# Fitting a nanobody to a charged and oily surface

How can a binder cover nonpolar patches without stranding the charges around them? That was the problem on this AAA-ATPase-like domain-containing protein from Thermotogae, where helices and loops placed aromatic and aliphatic side chains among acids and bases. All structures here were modeled, so every binding effect is a prediction rather than a measurement.

Target: MKKLPIGVQDYKEIIEENYIYVDKTKYIFNLIDSGKFYFLSRPRRFGKSLTVSTLYYLFKGEKELFKGTYIYDKWEFKEYPVIKLDMSDNTLTTYDEFIDSLDERIGELYREYDISPIKNNLPTKFGHLITELSKKYKEKTVILIDEYESPILEHINNKEKAEEFRAFLREFYKKVKTKDEYIKKENNKCNTV

Starting nanobody: QVQLVESGGGSVQAGGSLRLSCAASGVIDGIDIMGWFRQAPGKQREFVAAILLETGRTYYADSVKGRFTITRDNAKNTMYLQMDSLKPEDTAVYYCNALSLFGESDDDFYWGQGTQVTVSS

Structure prediction before any mutation:
Amino acid sequence: MKKLPIGVQDYKEIIEENYIYVDKTKYIFNLIDSGKFYFLSRPRRFGKSLTVSTLYYLFKGEKELFKGTYIYDKWEFKEYPVIKLDMSDNTLTTYDEFIDSLDERIGELYREYDISPIKNNLPTKFGHLITELSKKYKEKTVILIDEYESPILEHINNKEKAEEFRAFLREFYKKVKTKDEYIKKENNKCNTV
Amino acid sequence: QVQLVESGGGSVQAGGSLRLSCAASGVIDGIDIMGWFRQAPGKQREFVAAILLETGRTYYADSVKGRFTITRDNAKNTMYLQMDSLKPEDTAVYYCNALSLFGESDDDFYWGQGTQVTVSS
């Protein structure tokens, strides 16, 4: 008997651990086919992180996880290098804790893909990672940023703190534009969110 | 760039209602968040409400929760602030605001010219 996926937001875990999965891959296919970059900001309830997790495995080319779903015969499952970030993980965190957490995540990506890291500010490291992934794998890099606005909005009532996050995120997200030629994008709108 | 035009301000008795509108035009594709701020005479500009354009998720200052409602009309690129149960303390110039995290300019914050709201006892 299949288990209810309470508190489970990873698509691979849901499939491999025999949780109940309501097939939402038609929605996912339509999202990809519409040509938008995947800066997702959706309400926290009802599968938001699951959508990002599903996209992750799709772009990683893990076709067997999708056997029996709508998208299985509709998507090529070509493998891409993927940068997956969740910007909402710690509500009420300080700016320094957020920066340290994000730097650690970027470091994990350098190690995961065996890219030699550089010593620099976070925006520059992010831009470097985008470029080097694309060069190493000879593919455009896929960028998935879950809750990209949350560091600002979770602090919106504290003007000084919100401004601190805003200033950082402006420079960090600017790399998506400046490294556009190395980023996987669809035919519709190349400049996202 | 982004141009923001507010309307709907005016004078009302305490307990009354007003609805502010903010029309956005120009290079609006990159706008992520729209919101309202207000400034009373002699005070600093303060946050009132915000809406995330992609999802419709809303945020409110504690002083206006339950009384103010922010909404938007995607077809008209217009944001609204419904203000109910108005108090004299709500008297201020209300500014529409837009945040663009992926915009072309060095400035990612855009402001309207403001609209006066006056609440009488």

Numbering runs sequentially along each chain, not by an antibody scheme. Changed residues always belong to the binder, and their contact partners to the target. Each design was compared with its parent, the best binder so far.

## Design 1

We begin with leucine 52 to valine in CDR2, plus aspartate 106 to proline and aspartate 108 to alanine in CDR3. Leu52 had rested on target Glu149, while Asp106 and Asp108 formed salt bridges with Arg170 and Arg166, respectively.

Adding these changes was predicted to make binding no different, so the parent stayed. The binder shifted and both bridges vanished, though Val52 still met Glu149 and Ala108 lay against Arg166. Those exposed ion pairs may have contributed little.

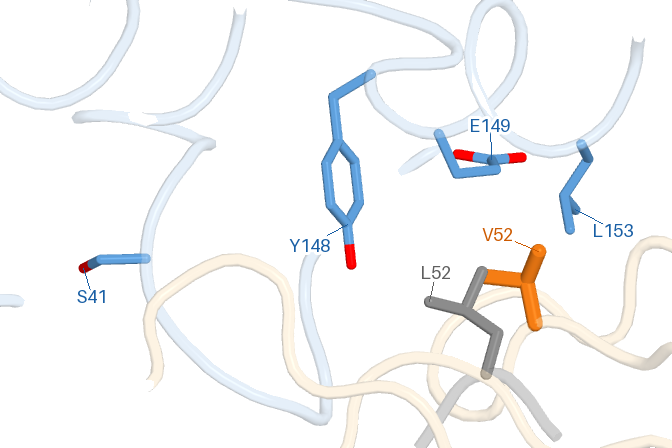
Leucine 52 to valine near Tyr148 and Glu149, with the old side chain gray, the new one orange and target residues blue. Only one of the repeated predictions is pictured each time, with dashes for its possible hydrogen bonds; the description keeps to bonds found in a majority of the models.

## Design 2

Next came aspartate 32 to asparagine in CDR1, threonine 55 to serine in CDR2 and serine 105 to alanine in CDR3. Asp32 had hydrogen-bonded to target Tyr148, Thr55 covered Ser41 through Pro43, and Ser105 grazed Arg170.

Computationally, this binder bound more favorably and became the parent. All three positions made less contact, but binder Arg57 gained a salt bridge to Glu149. Perhaps CDR2 settled more comfortably, though no single change could be credited.

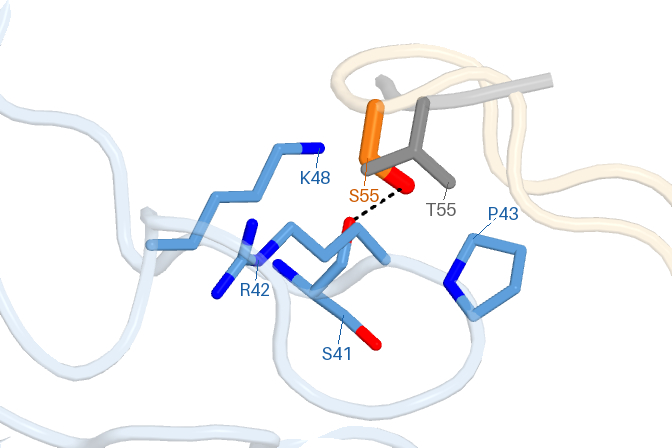
Threonine 55 to serine beside target Ser41, Arg42 and Pro43.

## Design 3

Within CDR3 came glycine 103 to serine, glutamate 104 to aspartate and aspartate 108 to glycine. The Gly103 backbone had bonded to target Lys177, Glu104 lacked a steady partner, and Asp108 bridged Arg166 and Arg170.

The variant showed reduced predicted binding and was dropped. In a shifted pose, Asp104 paired with Arg170, while Ser103 and Gly108 only brushed the target. Glycine at 108 may have loosened the loop.

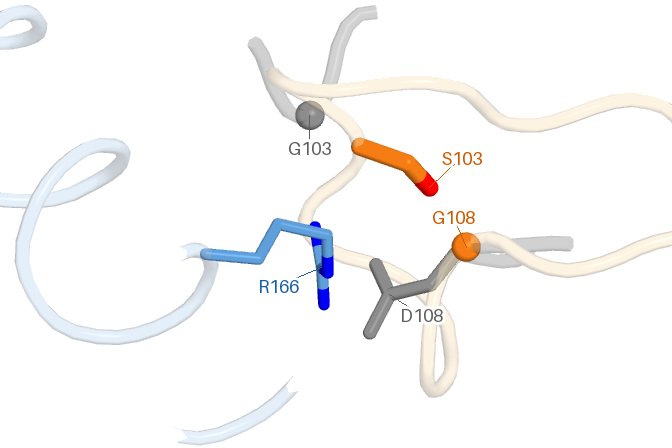
Aspartate 108 to glycine and glycine 103 to serine near target Arg166, with the old binder laid onto the new pose.

## Design 4

Here leucine 52 to valine joined serine 100 to alanine and glycine 103 to serine. Leu52 had touched target Glu149 and Leu153, Ser100 had no regular contact, and Gly103 bonded to Lys177.

With these changes, affinity was expected to rise, and all three were carried forward. Val52 kept only Glu149, and neither Ala100 nor Ser103 held the target steadily. Binder Ser55 gained a hydrogen bond to Ser41 and Asn32 settled against Tyr148, suggesting an indirect benefit.

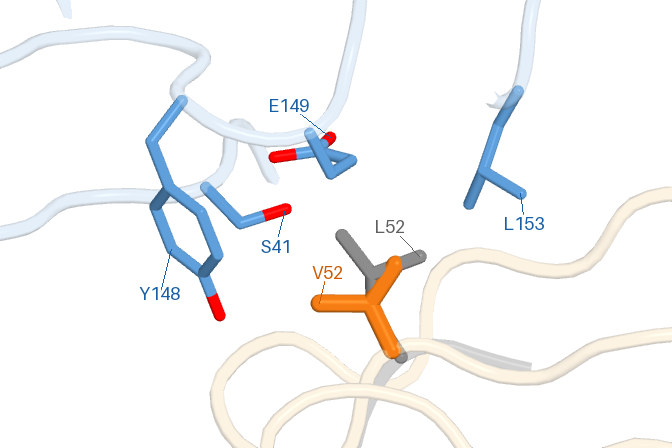
Leucine 52 to valine among target Tyr148, Glu149 and Leu153.

## Design 5

This design combined glutamate 54 to alanine in CDR2, glutamate 104 to aspartate and aspartate 108 to alanine. Glu54 had skimmed target Phe39 and its neighbors, Glu104 leaned on Lys177, and Asp108 bridged Arg166 and Arg170.

Modeled engagement persisted essentially unchanged, and the parent remained. The binder moved, Ala54 grazed Thr192, Asp104 paired with Lys174, and Ala108 lay on Arg166. New contacts plausibly balanced the lost bridges.

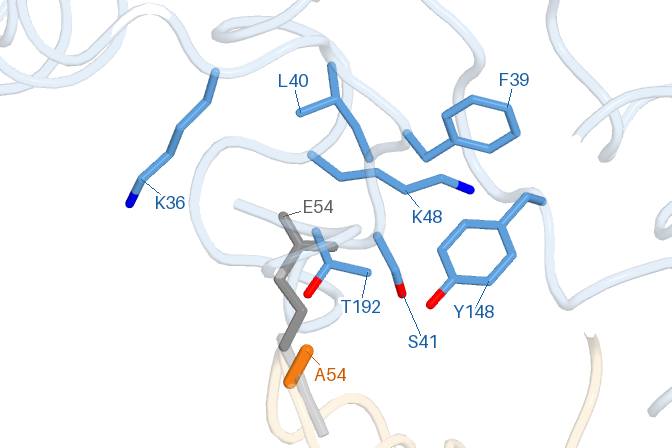
Glutamate 54 to alanine near target Phe39, Tyr148 and Thr192.

## Design 6

Now consider arginine 57 to alanine, leucine 99 to methionine and phenylalanine 102 to tyrosine. Arg57 had paired with target Glu147 and Glu154 despite nearby arginines. Leu99 brushed Ile152 and Arg166, and Phe102 nestled among Phe39, Tyr148 and Tyr173.

The computed verdict was probable impairment, so none was kept. Ala57 and Met99 made only glancing contacts, and Tyr102 retained just Phe39. Its hydroxyl may have suited the aromatic cluster poorly.

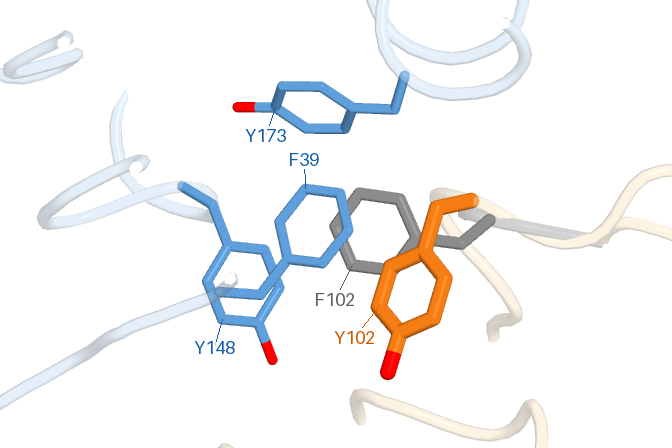
Phenylalanine 102 to tyrosine beside target Phe39, Tyr148 and Tyr173.

## Design 7

The changes were serine 55 to glutamine, tyrosine 59 to leucine and leucine 99 to alanine. Ser55 had hydrogen-bonded to target Ser41, Tyr59 touched Leu153 and bonded to Glu154, and Leu99 lightly met Ile152 and Arg166.

Adding them was predicted to make binding far weaker, and the parent stood. No reliable pose emerged, so the contacts offered no explanation.

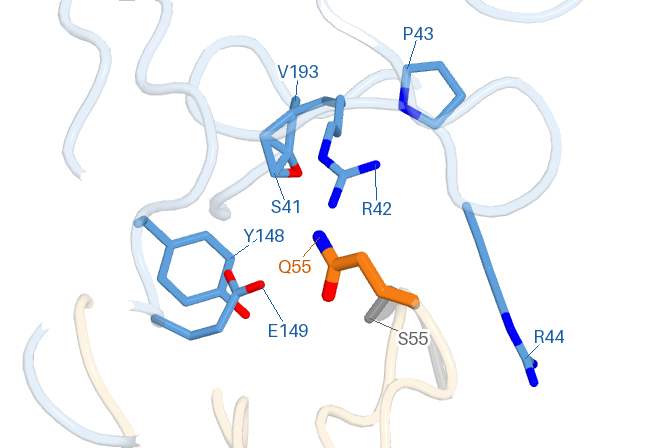
Serine 55 to glutamine near target Ser41, Arg42 and Pro43.

## Design 8

Serine 55 to aspartate accompanied phenylalanine 102 to tyrosine and aspartate 108 to glycine. The old residues had held target Ser41, the aromatic cluster, and Arg166 with Arg170, respectively.

Computationally, this binder compared very unfavorably and was discarded. Its placement was too uncertain to read, although Tyr102 and Gly108 had each appeared in an earlier setback.

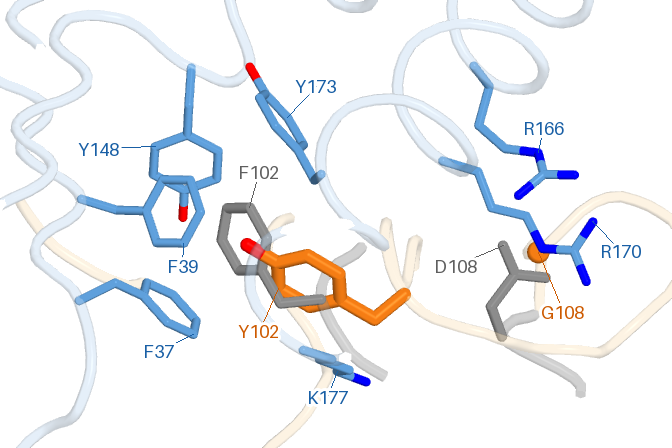
Phenylalanine 102 to tyrosine and aspartate 108 to glycine, with target Phe39, Tyr148, Arg166 and Arg170.

## Design 9

Along CDR3 came leucine 99 to isoleucine, aspartate 108 to alanine and phenylalanine 109 to tryptophan. Leu99 had grazed target Ile152 and Arg166, Asp108 bridged Arg166 and Arg170, and Phe109 lay on Arg166.

The variant showed improved predicted binding and became the parent. Trp109 spread across Ile156, Lys159, Ala162 and Glu163, hydrogen-bonding to the last. Ile99 touched lightly, while Ala108 and the backbone of binder residues 100 and 101 engaged Arg166. An indole offers both a broad face and a hydrogen-bond donor, making it a likely, though unisolated, contributor.

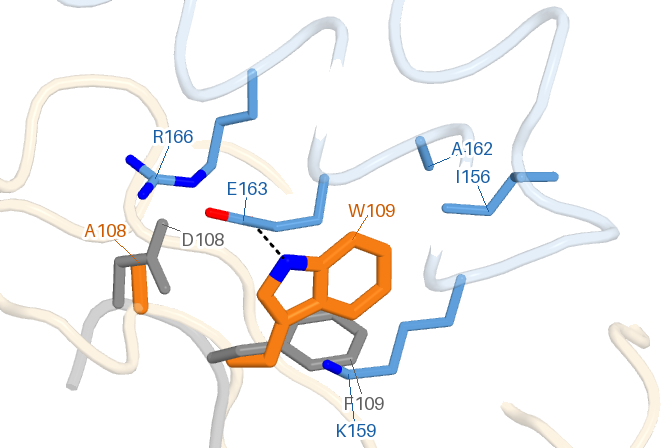
Phenylalanine 109 to tryptophan and aspartate 108 to alanine near target Ile156, Glu163 and Arg166, with the old binder laid onto the new pose.

## Design 10

Arginine 57 to alanine was then tested alone. Arg57 had paired with target Glu147 while sitting near the like-charged Arg42.

With this change, affinity was expected to hold steady, and the parent kept its arginine. Ala57 rested on Pro43. Losing attraction and repulsion together may have canceled out, hinting that design 6 suffered from its other changes.

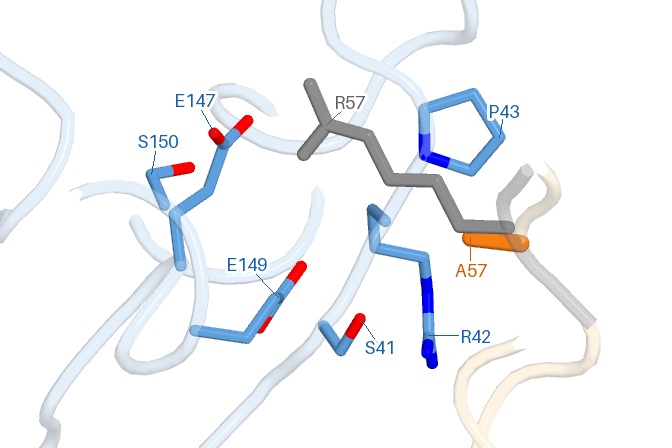
Arginine 57 to alanine near target Arg42, Pro43 and Glu147.

## Design 11

We turn to valine 52 to isoleucine, leucine 101 to glutamine and serine 103 to leucine. Val52 had touched target Glu149, Leu101 fitted among Tyr148, Glu149, Ile152 and Tyr173, and the Ser103 backbone bonded to Arg166.

Modeled engagement waned, and the design was set aside. Ile52 added Leu153, and Leu103 preserved the backbone bond. Gln101 bonded to the Tyr148 backbone but lost Glu149 and Tyr173, while binder Phe102 left Phe39. An amide probably served this largely nonpolar niche poorly.

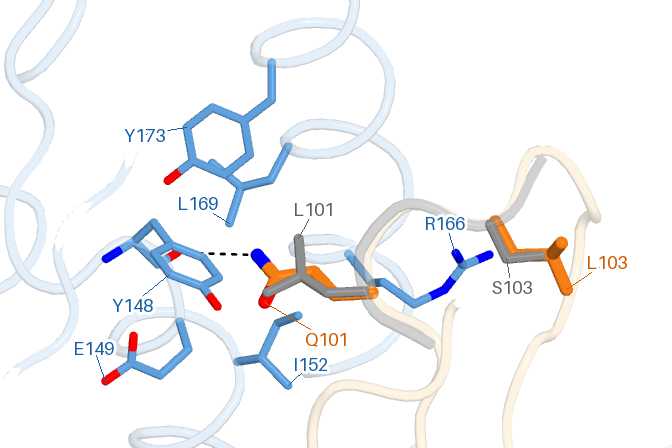
Leucine 101 to glutamine and serine 103 to leucine near target Tyr148, Ile152 and Arg166.

## Design 12

This design carried alanine 100 to phenylalanine, glutamate 104 to glutamine and alanine 108 to tyrosine. Both alanines had engaged target Arg166, Ala100 through its backbone, and Glu104 paired with Lys174.

The computed verdict was probable severe impairment, leaving the parent in place. Phe100 found no steady partner, Gln104 touched Lys174 without an ion pair, and Tyr108 stayed on Arg166. Binder Trp109 lost its Glu163 hydrogen bond, suggesting that the added bulk displaced CDR3.

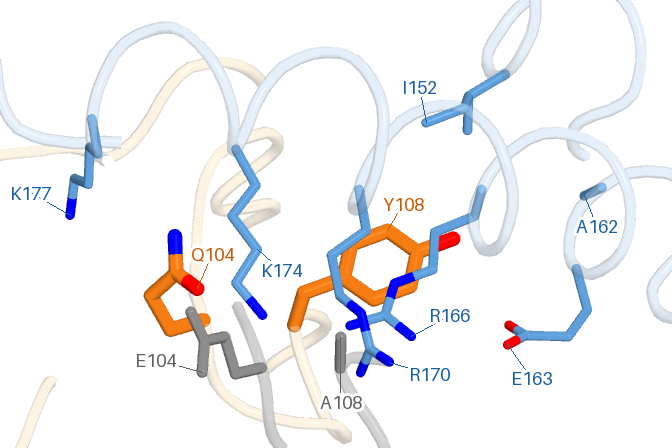
Glutamate 104 to glutamine and alanine 108 to tyrosine near target Arg166, Arg170 and Lys174.

## Design 13

Next were isoleucine 33 to valine in CDR1, isoleucine 99 to tyrosine and serine 103 to glycine. Ile33 had rested on target Leu153, Ile99 skimmed Ile156 and Arg166, and Ser103 made a backbone bond to Arg166.

Adding these was predicted to weaken binding greatly, so they were dropped. Val33 and Gly103 preserved their contacts, and Tyr99 pressed against Ile152 and Arg166. Its ring may have crowded its neighbors, since binder Ala100 lost Arg166 and Trp109 lost Ala162.

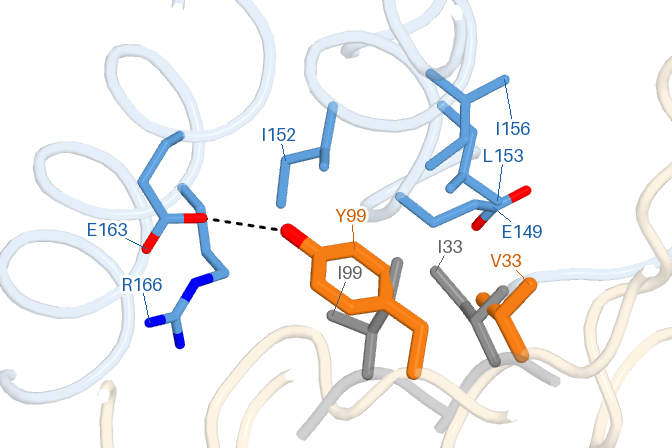
Isoleucine 99 to tyrosine and isoleucine 33 to valine near target Ile152, Leu153 and Arg166.

## Design 14

Serine 55 to phenylalanine came with arginine 57 to tyrosine and phenylalanine 102 to alanine. Ser55 had bonded to target Ser41, Arg57 paired with Glu147, and Phe102 occupied the aromatic cluster.

Computationally, this binder bound less favorably and was not kept. Phe55 met Tyr38 and Phe39, Tyr57 met Lys48, and Ala102 made a backbone bond to Arg170. These contacts apparently could not replace the lost ring and the Ser41 bond.

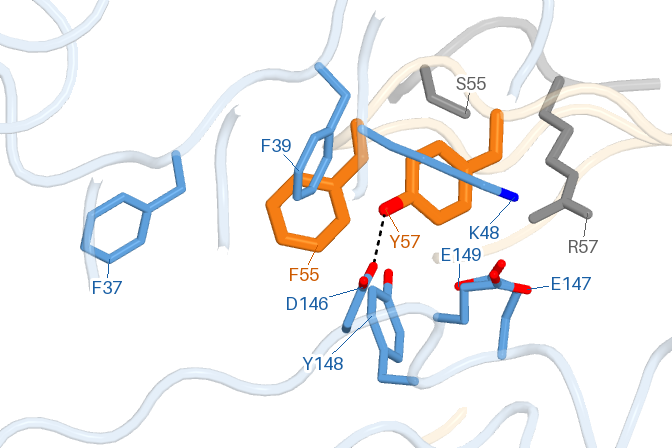
Arginine 57 to tyrosine and serine 55 to phenylalanine near target Phe39, Lys48 and Glu147.

## Design 15

Here the changes were asparagine 32 to tyrosine, leucine 101 to histidine and tryptophan 109 to glutamate. Asn32 had brushed target Tyr148, Leu101 filled the niche beside it, and Trp109 spanned the patch from Ile156 to Glu163.

The variant showed sharply reduced predicted binding, and the parent stayed. With no trustworthy pose, we can only suspect the cost of making two hydrophobic anchors polar.

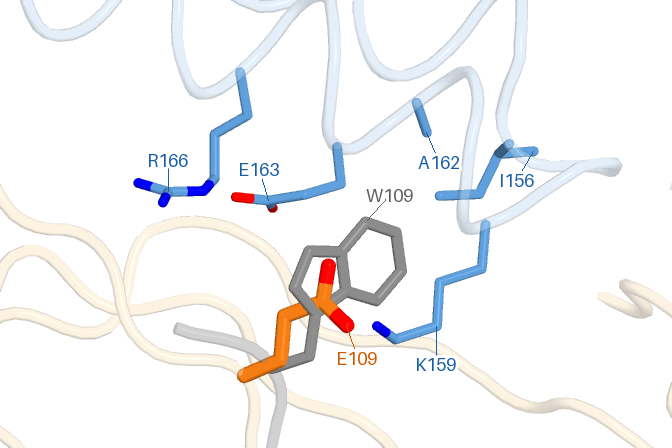
Tryptophan 109 to glutamate near target Ile156, Lys159 and Glu163, with the variant laid onto the earlier design's pose.

## Design 16

Tyrosine 59 to glutamine came alone, in CDR2. Tyr59 had touched target Leu153 and hydrogen-bonded to Glu149.

With this change, affinity was expected to rise, and it was kept. Gln59 retained Leu153 but lost the hydrogen bond. Binder Ser55 now reached Arg42, Arg57 reached Leu153, and Ile99 settled on Ile156, although two contacts elsewhere lapsed. The slimmer side chain probably let its neighbors approach more closely.

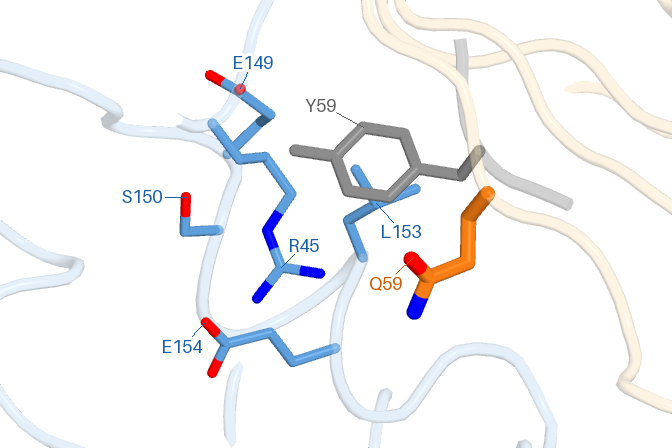
Tyrosine 59 to glutamine beside target Glu149, Leu153 and Glu154.

## What the target asks of a binder

Design 16 was the best overall, combining the changes from designs 2, 4, 9 and 16. It had a confidently modeled interface and was predicted to bind far better than the start.

Final nanobody: QVQLVESGGGSVQAGGSLRLSCAASGVIDGINIMGWFRQAPGKQREFVAAIVLESGRTQYADSVKGRFTITRDNAKNTMYLQMDSLKPEDTAVYYCNAIALFSEADDAWYWGQGTQVTVSS

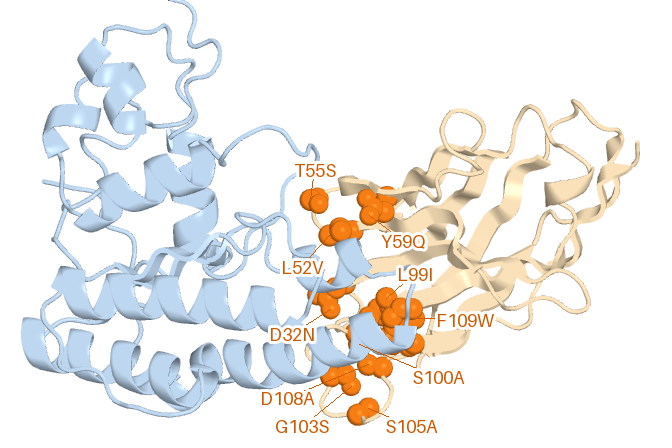
The final complex, with the target pale blue, the binder pale orange and side chains differing from the start as orange spheres.

The predictions favored three hydrophobic anchors in CDR3: leucine at 101 against target Tyr148, Ile152 and Tyr173; phenylalanine at 102 among Phe39, Tyr148 and Tyr173; and tryptophan at 109 between Ile156 and Glu163. Binder Ile33 and Phe47 added cover over target Leu153 and Ile156.

Around these, the models preferred modest side chains: valine at 52, serine at 55 for target Ser41, glutamine at 59, isoleucine at 99, and alanine at 100 and 108. Target Arg166 was held by backbone hydrogen bonds, and salt bridges from binder positions 57 and 108 appeared dispensable.

The predictions disfavored polar replacements at the anchors, alanine at 102, glycine at 108, larger residues at 55, and aromatic bulk at 99, 100 or 108. Most of these changes came in groups, so their individual effects remain inferences.